Nanobody substitutions against a propionyl-CoA carboxylase regulator

The target, a propionyl-CoA carboxylase regulator from Mycobacteriaceae (possibly one domain of it): MRNTRREWDRTVTIDENAIQMRLGANIKACREKLGLAQTTLGERSGIHRTYINQLENGHKNLTVVVLSRLADALGTTPSALTKGILNEEPQDSDTDATG

The starting nanobody: QVQLQESGGGTVQPGGSLKLSCSAAPELIRSGYNFGWFRQAPGQEREFVAGIQWRWGNTYYADSVKGRFTISRDNAMNAVYLQMNSVKAEDTAVYYCAAGRGLGADGNPDLVDYWGQGTQVTVSS

Co-folded model of the target and the binder:
Amino acid sequence: MRNTRREWDRTVTIDENAIQMRLGANIKACREKLGLAQTTLGERSGIHRTYINQLENGHKNLTVVVLSRLADALGTTPSALTKGILNEEPQDSDTDATG
Amino acid sequence: QVQLQESGGGTVQPGGSLKLSCSAAPELIRSGYNFGWFRQAPGQEREFVAGIQWRWGNTYYADSVKGRFTISRDNAMNAVYLQMNSVKAEDTAVYYCAAGRGLGADGNPDLVDYWGQGTQVTVSS
């Protein structure tokens, strides 16, 4: 992140809410595929269950460190969890469900 | 150099049992890798069979093998196993051990970083 804004920065707007929703959905899907309760994910990651519930619902902007703790607890990587977070919407979410 | 080495393949009758083994390089285990088994029949794409989280012990399976196959690990031997029970003709394939940091949650072959050489399993009467 830059301290000084430049002209190219003003031509792109990042949709922070959409990113948080997509990242939360990816984390939730991974946890549910494994059959893990939010409490178990919390115990493994050192993150309180209430925070996990909020982040899965798109209400938290995770730090890289928090994301990394979640990835480790889920047996995956930050790269896998962040897949598609800049995409507007998965075109194949109904016909090509991951899982 | 060799990160994963499978063994235990062979011929087994339908309804029978066979146990596959995979020796994993200790550095993969120390580096937080997760493990799985994939298989490939002639003319088919390589498909996921079972996965295991080394650290946490969680397992997950392809629907086609649930209830018949069990994946497990042995910390002392640095080994991953696939116990195959109630085998069917459609289980005939080359079985590959796989390692990937992302394999703990998803059997997507794109998440595999290291493949074994493969071991043949043939189910024949």
């Amino acid at each position: 992140m830059r301290n000084t804004r430049r002209e190219w920065d003003r031509t792109v707007t990042i949709d922070e809410n959409a990113i948080q929703m997509r990242l939360g959905a990816n984390i939730k899907a991974c946890r549910e595929k494994l059959g893990l309760a939010q409490t178990t994910l919390g115990e493994r990651s050192g993150i309180h269950r209430t925070y996990i519930n909020q982040l899965e619902n798109g209400h938290k902007n995770l730090t890289v460190v928090v994301l990394s703790r979640l990835a480790d607890a889920l047996g995956t990587t930050p790269s896998a969890l962040t897949k598609g977070i800049l995409n507007e919407e998965p075109q194949d979410s109904d016909t090509d469900a991951t899982g | 150099q060799v990160q994963l080495q499978e063994s235990g393949g062979g011929t087994v009758q339908p309804g029978g049992s066979l146990k596959l083994s995979c020796s994993a390089a200790p550095e993969l285990i120390r580096s937080g890798y997760n493990f799985g088994w994939f298989r490939q029949a002639p003319g088919q794409e390589r498909e996921f069979v079972a996965g295991i989280q080394w650290r946490w012990g969680n397992t997950y399976y392809a629907d086609s093998v649930k209830g018949r196959f069990t994946i497990s690990r042995d910390n002392a031997m640095n080994a991953v196993y696939l116990q195959m029970n109630s085998v069917k003709a459609e289980d005939t394939a080359v079985y590959y051990c796989a390692a990937g940091r992302g394999l703990g949650a998803d059997g997507n072959p794109d998440l595999v970083d290291y493949w074994g050489q493969g071991t043949q399993v043939t189910v024949s009467s």

The site spanned the target's helical residues Lys33, Leu34, Arg44 and Asp72 to Leu74, and the loop from Gly75 to Thr77. The nanobody approached it with Asn34 of CDR1, Gln53, Arg55, Trp56 and Asn58 of CDR2, and Arg101, Gly104, Ala105 and Asp106 of CDR3. Numbering is sequential along each chain and follows no antibody scheme. All structures and binding effects here were predicted by a model and are not experimental findings.

1. Gln53Val changed a CDR2 residue that lay against the target's Leu34 and Gly75 and hydrogen-bonded to Arg44 and the Leu74 backbone. The predicted effect was positive, and this became the best design so far. Valine kept the packing without either hydrogen bond, while the binder's Asn58 gained contacts with target Leu34 and its Ala105 moved from Leu34 to Thr76. A compact nonpolar side chain probably suited the surface beside Leu34 better than a long amide.

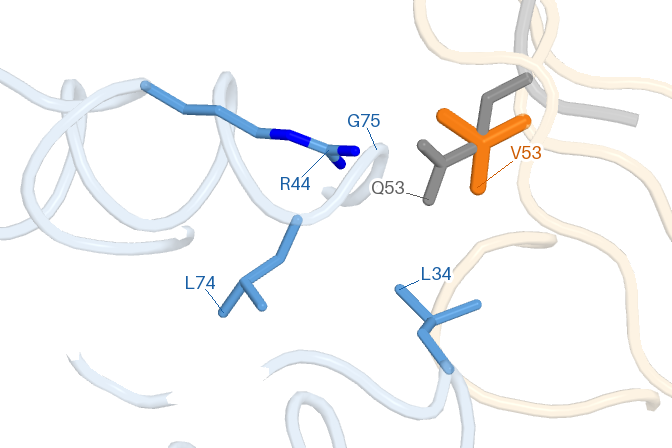
Gln53Val with target Leu34, Arg44, Leu74 and Gly75, showing the old side chain in gray, the new one in orange and target residues in blue. Dashes in these pictures mark polar contacts in a single prediction; the text goes by what most predictions agree on, which may be fewer bonds.

2. Asn34His in CDR1 was paired with Ala105Trp in CDR3. The asparagine had rested on the target's Gly75 and hydrogen-bonded to its backbone, and the alanine had touched Thr76. The variant was a much poorer predicted binder and was dropped. It could not be placed reliably on the target. Either larger ring may have crowded the Gly75 loop, but their effects could not be separated.

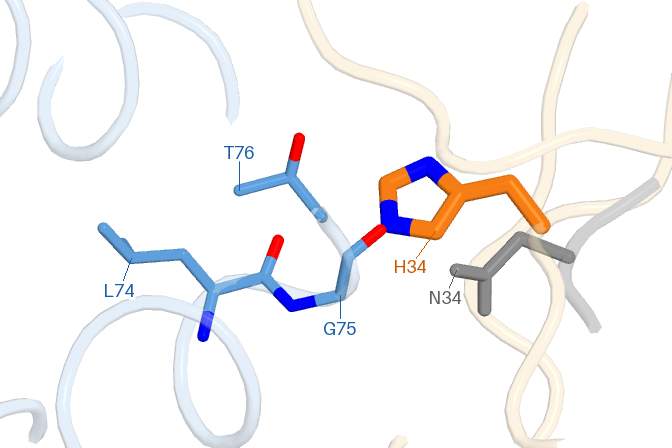
Asn34His laid onto the earlier design's pose, with target Leu74, Gly75 and Thr76.

3. Asn58Asp altered a CDR2 residue that packed against the target's Leu34 and hydrogen-bonded to both its backbone and Arg44. The substitution was expected to help and joined Val53 in the best design so far. Aspartate lost the backbone bond, kept the packing and formed a salt bridge with Arg44. Offering that arginine a negative charge, with almost no change in size, was the likely benefit.

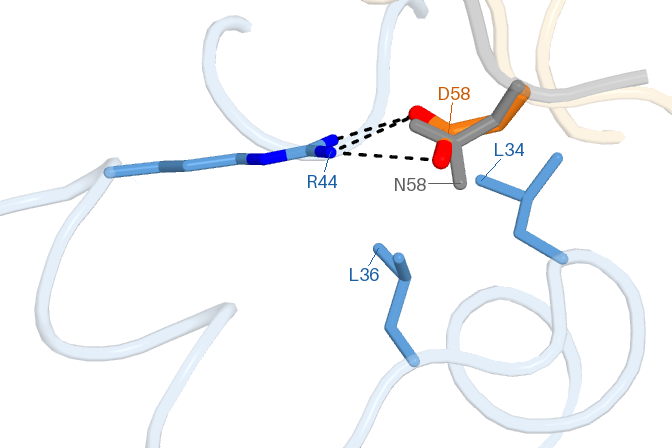
Asn58Asp with target Leu34, Leu36 and Arg44.

4. Thr59Leu replaced a CDR2 residue that only grazed the target's Lys33 and Leu34. Predicted binding was essentially unchanged, and threonine stayed. Leucine made no lasting contact. Elsewhere, the binder's Trp56 gained contacts with target Asp72 and Ala73, while its Tyr60 and Ala105 lost theirs with Lys33 and its Gly104 lost a bond to Gly75. Position 59 appeared peripheral, and the other changes may have offset one another.

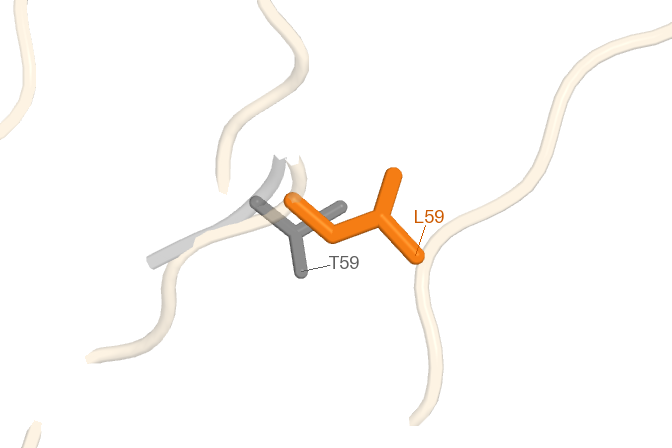
Thr59Leu, with no target residue near enough to be drawn.

5. Tyr60Leu exchanged a CDR2 ring that lay across the target's Lys33 and Leu34. The predicted effect was neutral, so tyrosine was retained. Leucine touched only Lys33. The binder's Val53 and Asp58 also came away from Leu34, and its Ala105 lost a backbone bond to Lys33. A sizeable hydrophobic group against the lysine's aliphatic stem seemed sufficient here, even without a ring.

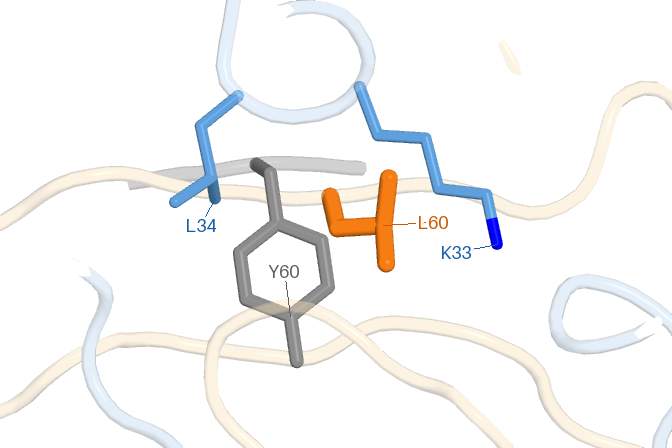
Tyr60Leu with target Lys33 and Leu34.

6. Asn34Thr came with Gly102Tyr in CDR3. The asparagine had packed and hydrogen-bonded at the target's Gly75, and the glycine's backbone had bonded to Thr76. Together they were expected to hurt badly and were discarded. No dependable pose emerged. Threonine may have been too short to reach the Gly75 backbone, or tyrosine too bulky for the turn. Both variants that changed Asn34 lost the pose, though neither changed it alone.

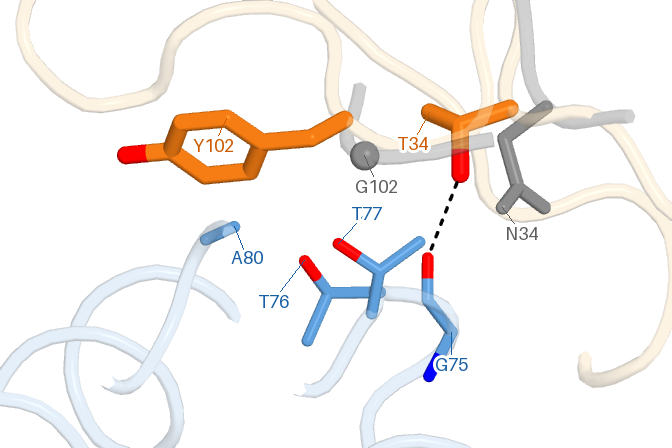
Gly102Tyr and Asn34Thr with target Gly75, Thr76, Thr77 and Ala80.

7. Gly104Phe and Asp106Gln changed CDR3 together. The glycine had shared a backbone hydrogen bond with the target's Gly75, and the aspartate by then only brushed Lys33. This variant was a better predicted binder, and both substitutions were carried forward.

In a shifted pose, the Phe104 backbone bonded to target Lys33, and Gln106 had no steady partner. The binder's Leu103 gained packing on Cys30, and its Trp56 engaged Asp72 and Ala73. Its Val53 left Gly75, and its Ala105 lost contacts with Cys30 and Lys33. The gain may have come from reseating the loop, since neither new side chain made a clear contact.

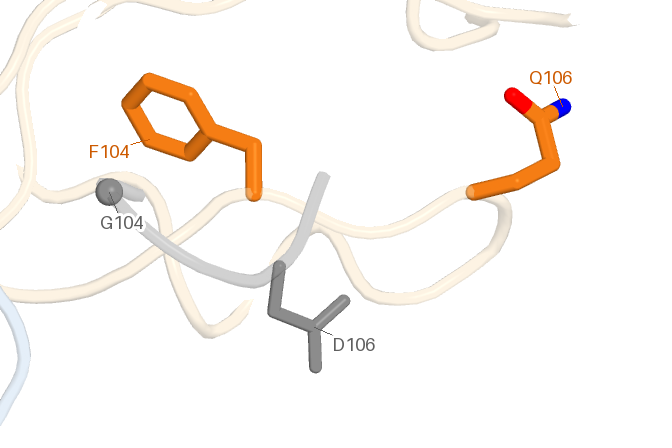
Gly104Phe and Asp106Gln, with the old binder laid onto the new pose and no target residue near enough to be drawn.

8. Ala105Pro affected a CDR3 residue left with only a glancing contact to the target's Lys33. It made no real difference to predicted binding and was not adopted. Proline skimmed target Lys33 and Asp94. The loop apparently tolerated a more rigid backbone here without profiting from it.

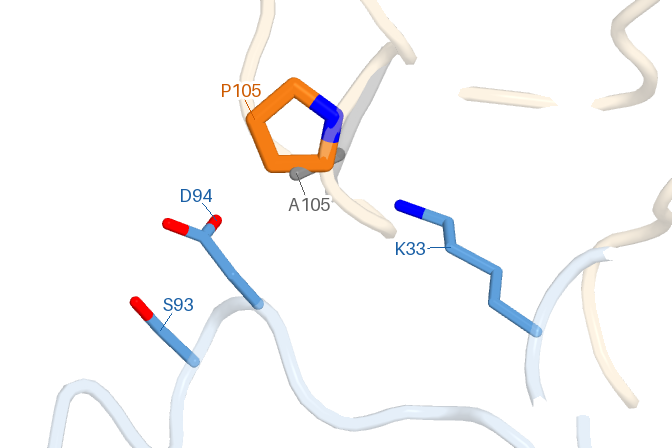
Ala105Pro, with the old binder laid onto the new pose, beside target Lys33, Ser93 and Asp94.

9. Tyr60Gln was combined with Phe104Asp. The tyrosine had covered the target's Lys33 and Leu34, and the phenylalanine's backbone had bonded to Lys33. The predicted effect was strongly negative, and the pair was set aside. The pose moved, leaving Gln60 hydrogen-bonded to the Lys33 backbone, Asp104 without a stable contact and the binder's Asp58 off Leu34. Lost hydrophobic cover was a plausible cause, but neither substitution could be singled out.

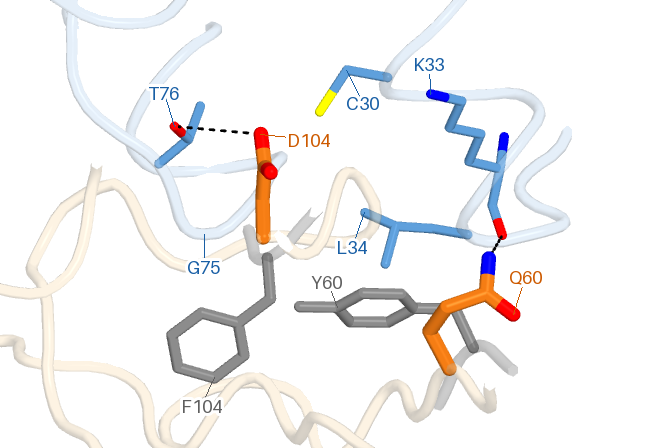
Tyr60Gln and Phe104Asp with target Cys30, Lys33, Leu34, Gly75 and Thr76.

10. Arg55Gly and Asp58Ser replaced two charged CDR2 residues. The arginine had formed a salt bridge with the target's Asp72, and the aspartate had formed one with Arg44 while touching Leu34. The result was a far poorer predicted binder, which was not kept. Its position on the target was uncertain. Removing both charge pairs probably took away much of what oriented CDR2.

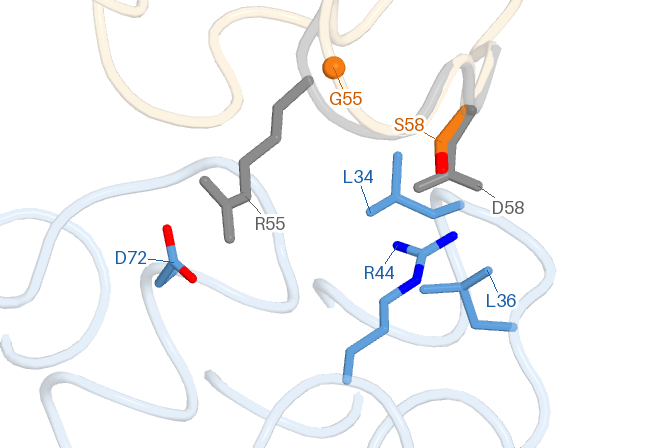
Asp58Ser and Arg55Gly laid onto the earlier design's pose, with target Leu34, Leu36, Arg44 and Asp72.

11. Gly102Thr added a side chain where CDR3 passed lightly over the target's Gly75 and Thr76. It was expected neither to help nor to hurt, and glycine remained. Threonine extended the faint contacts to Thr77 and Ala80. There seemed to be room for a small residue, but little for it to grip.

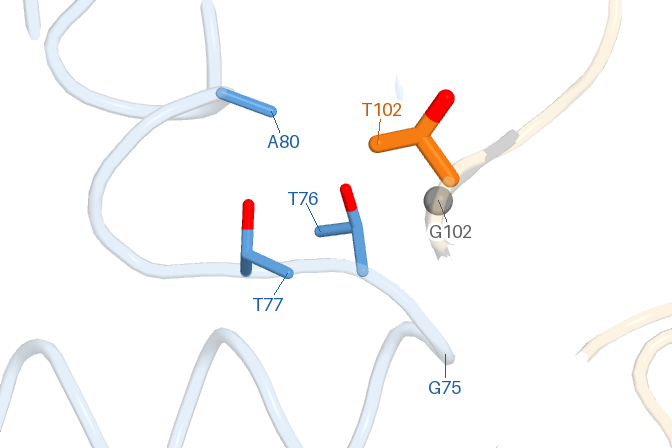
Gly102Thr with target Gly75, Thr76, Thr77 and Ala80.

12. Leu103Ser changed the CDR3 residue that sat against the target's Cys30, Lys33 and Leu34. This single substitution had a large negative predicted effect, so leucine stayed. The binder shifted, and serine merely brushed Thr76. The binder's Tyr60 and Phe104 also lost their contacts with Lys33. Leucine had probably anchored the loop on a nonpolar patch that a small hydroxyl side chain could not cover.

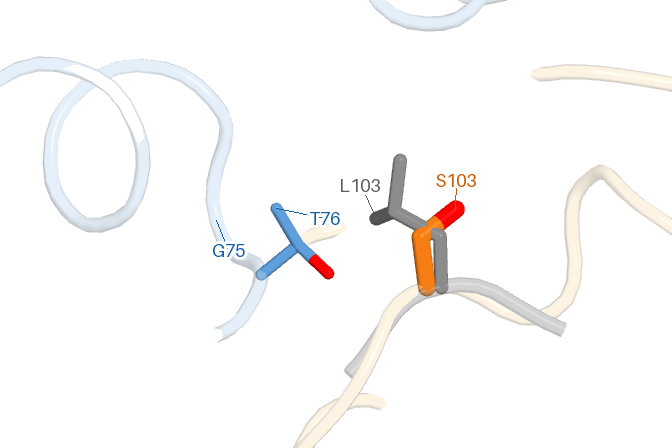
Leu103Ser, with the old binder laid onto the new pose, beside target Gly75 and Thr76.

13. Tyr60Glu put an acid in place of the ring resting on the target's Lys33 and Leu34. It was expected to hurt considerably and was rejected. Glutamate lay against Lys33 without forming a salt bridge and missed Leu34, and the binder's Phe104 lost its backbone bond. Leucine had also missed Leu34 at no predicted cost, so the likelier problem was placing a charge in a largely nonpolar contact.

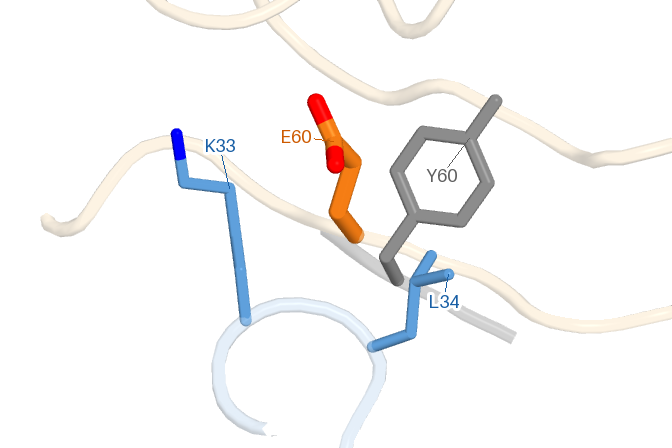
Tyr60Glu with target Lys33 and Leu34.

14. Trp56His in CDR2 accompanied Arg101Asn in CDR3. The tryptophan had packed against the target's Arg44 and Ala73 and bonded to the Asp72 backbone, whereas the arginine only skirted Gly75 to Thr77. The variant was a markedly poorer predicted binder and went no further. Histidine kept those contacts and added a bond to the Ala73 backbone, and Asn101 stayed marginal. The contacts did not explain the decline, although the smaller ring or the lost positive charge could have mattered.

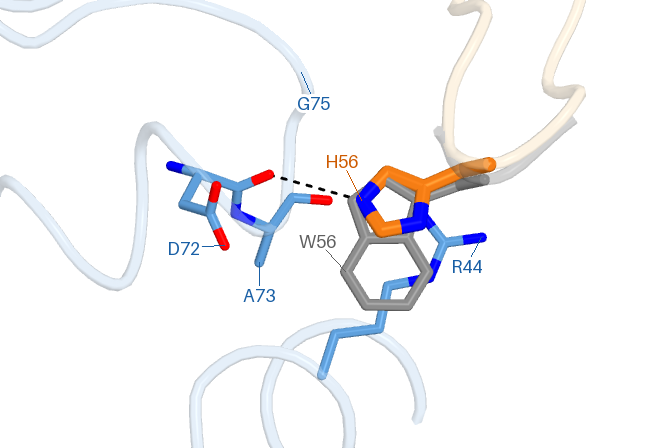
Trp56His with target Arg44, Asp72, Ala73 and Gly75.

15. Asp58Asn and Phe104Gly restored two starting residues. The aspartate had touched the target's Leu34 and paired with Arg44, and the phenylalanine's backbone had bonded to Lys33. The predicted effect was sharply negative, and the best design so far stood.

As the pose shifted, Asn58 regained its hydrogen bonds to target Leu34 and Arg44, and Gly104 its bond to Gly75. The binder's Asn34 and Gly102 gained contacts with that same loop. However, its Leu103 left Cys30, and its Trp56 traded the Asp72 bond and Ala73 packing for a bond to the Ala73 backbone. The extra hydrogen bonds apparently could not replace the salt bridge and packing. Gln106 was still present, so it was not enough by itself to hold the newer arrangement.

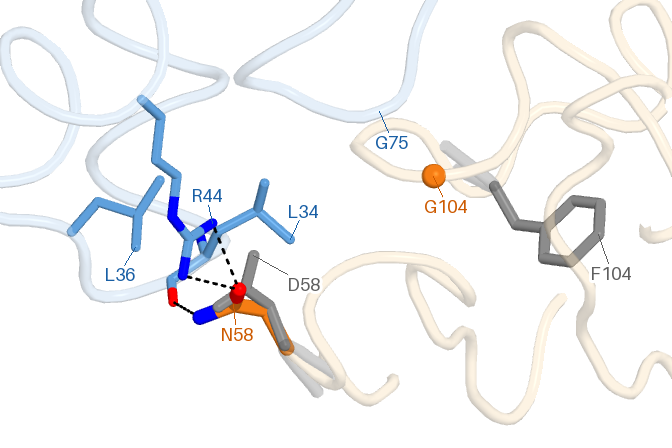
Asp58Asn and Phe104Gly with target Leu34, Leu36, Arg44 and Gly75.

16. Arg55Tyr replaced the CDR2 residue that formed a salt bridge with the target's Asp72. It was expected to hurt severely, and arginine was kept. The variant found no convincing pose. With no second substitution involved, this supported the inference from variant 10 that a positive charge facing Asp72 helped to locate the binder.

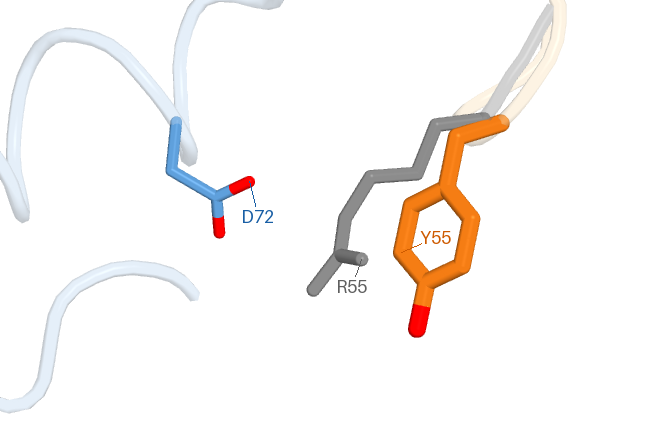
Arg55Tyr laid onto the earlier design's pose, with target Asp72.

17. Tyr60Gln was paired with Leu103Tyr. Both original residues had lain against the target's Lys33 and Leu34, and the leucine had also reached Cys30. This was a much poorer predicted binder and was not taken forward. In an altered pose, Gln60 packed on Lys33 alone and Tyr103 just grazed Thr76. The binder's Val53 regained Gly75, but its Phe104 lost the Lys33 bond. Tyrosine may have fitted leucine's place badly, though glutamine could also have been responsible.

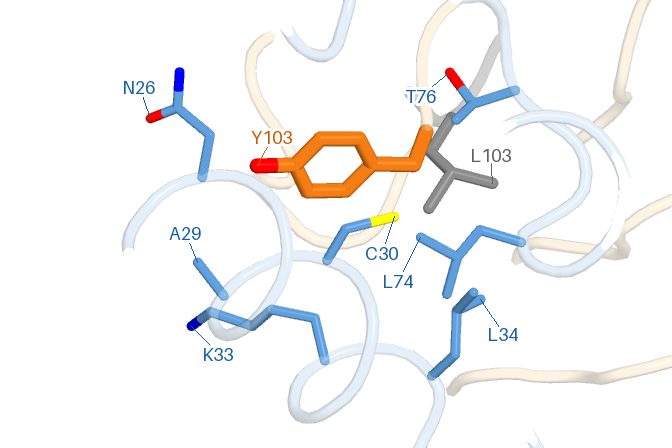
Leu103Tyr with target Asn26, Ala29, Cys30, Lys33, Leu34, Leu74 and Thr76.

18. Tyr60Ser shortened the CDR2 side chain spanning the target's Lys33 and Leu34. A strongly negative predicted effect kept tyrosine in place. Serine hardly reached Lys33, and the pose changed, with the binder's Ala105 settling against that lysine and its Phe104 losing the bond to it. Taken with the leucine and glutamate variants, this suggested that position 60 needed hydrophobic bulk.

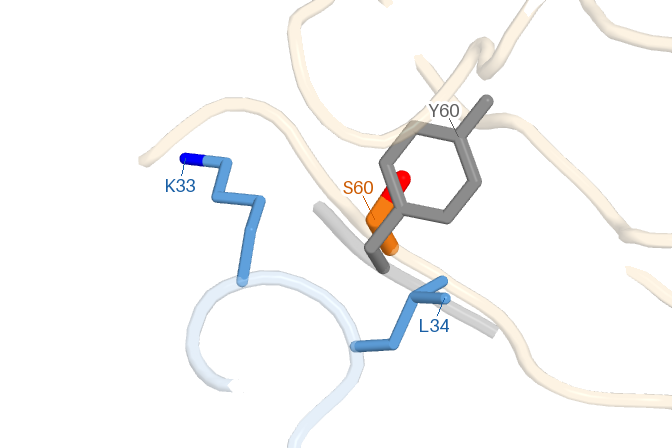
Tyr60Ser with target Lys33 and Leu34.

19. Val53Met lengthened the CDR2 side chain that packed against the target's Leu34. Methionine was expected to hurt substantially, and valine was retained. It touched both Leu34 and Gly75, but the binder moved. Its Gln106 gained packing on target Lys33, while its Tyr60 and Phe104 lost their contacts there and its Asp58 left Leu34. Valine had also outperformed the similarly long glutamine, so compactness probably mattered as well as hydrophobicity.

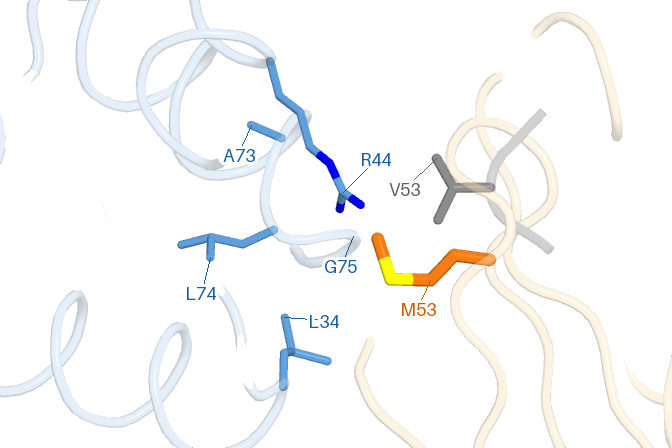
Val53Met with target Leu34, Arg44, Ala73, Leu74 and Gly75.

The best design overall was variant 7, carrying Gln53Val, Asn58Asp, Gly104Phe and Asp106Gln. It was a far better predicted binder than the starting nanobody, although its modelled interface was only moderately certain.

Its sequence: QVQLQESGGGTVQPGGSLKLSCSAAPELIRSGYNFGWFRQAPGQEREFVAGIVWRWGDTYYADSVKGRFTISRDNAMNAVYLQMNSVKAEDTAVYYCAAGRGLFAQGNPDLVDYWGQGTQVTVSS

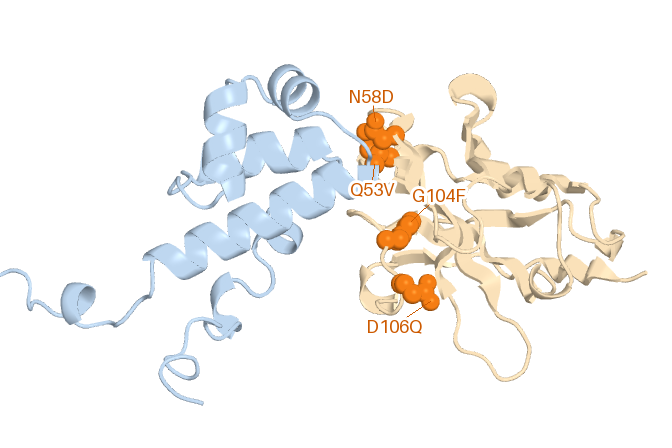
The final complex, with the target in pale blue, the binder in pale orange and the side chains that differ from the start as orange spheres.

The predictions favored a binder that covered the target's Cys30, Lys33 and Leu34 with well-fitted hydrophobic side chains: a compact valine at 53, tyrosine or leucine at 60, and leucine at 103. They also favored two complementary charges, the binder's Arg55 facing target Asp72 and its Asp58 facing target Arg44.

Less certain preferences were for binder Trp56 against target Arg44 and Ala73, and binder Asn34 at the Gly75 backbone, since neither was changed alone. The same caution applied to Phe104, which arrived with Gln106 and bonded to target Lys33 through its backbone. Binder positions 59, 102 and 105 accepted leucine, threonine and proline, respectively, with no predicted gain.

The changes to avoid, on these predictions, were removing Arg55, lengthening Val53, placing a small polar residue at 60 or 103, and putting an acid at 60. Extra hydrogen bonds were a poor guide, as the favored design gave up several in exchange for fitted packing and a salt bridge.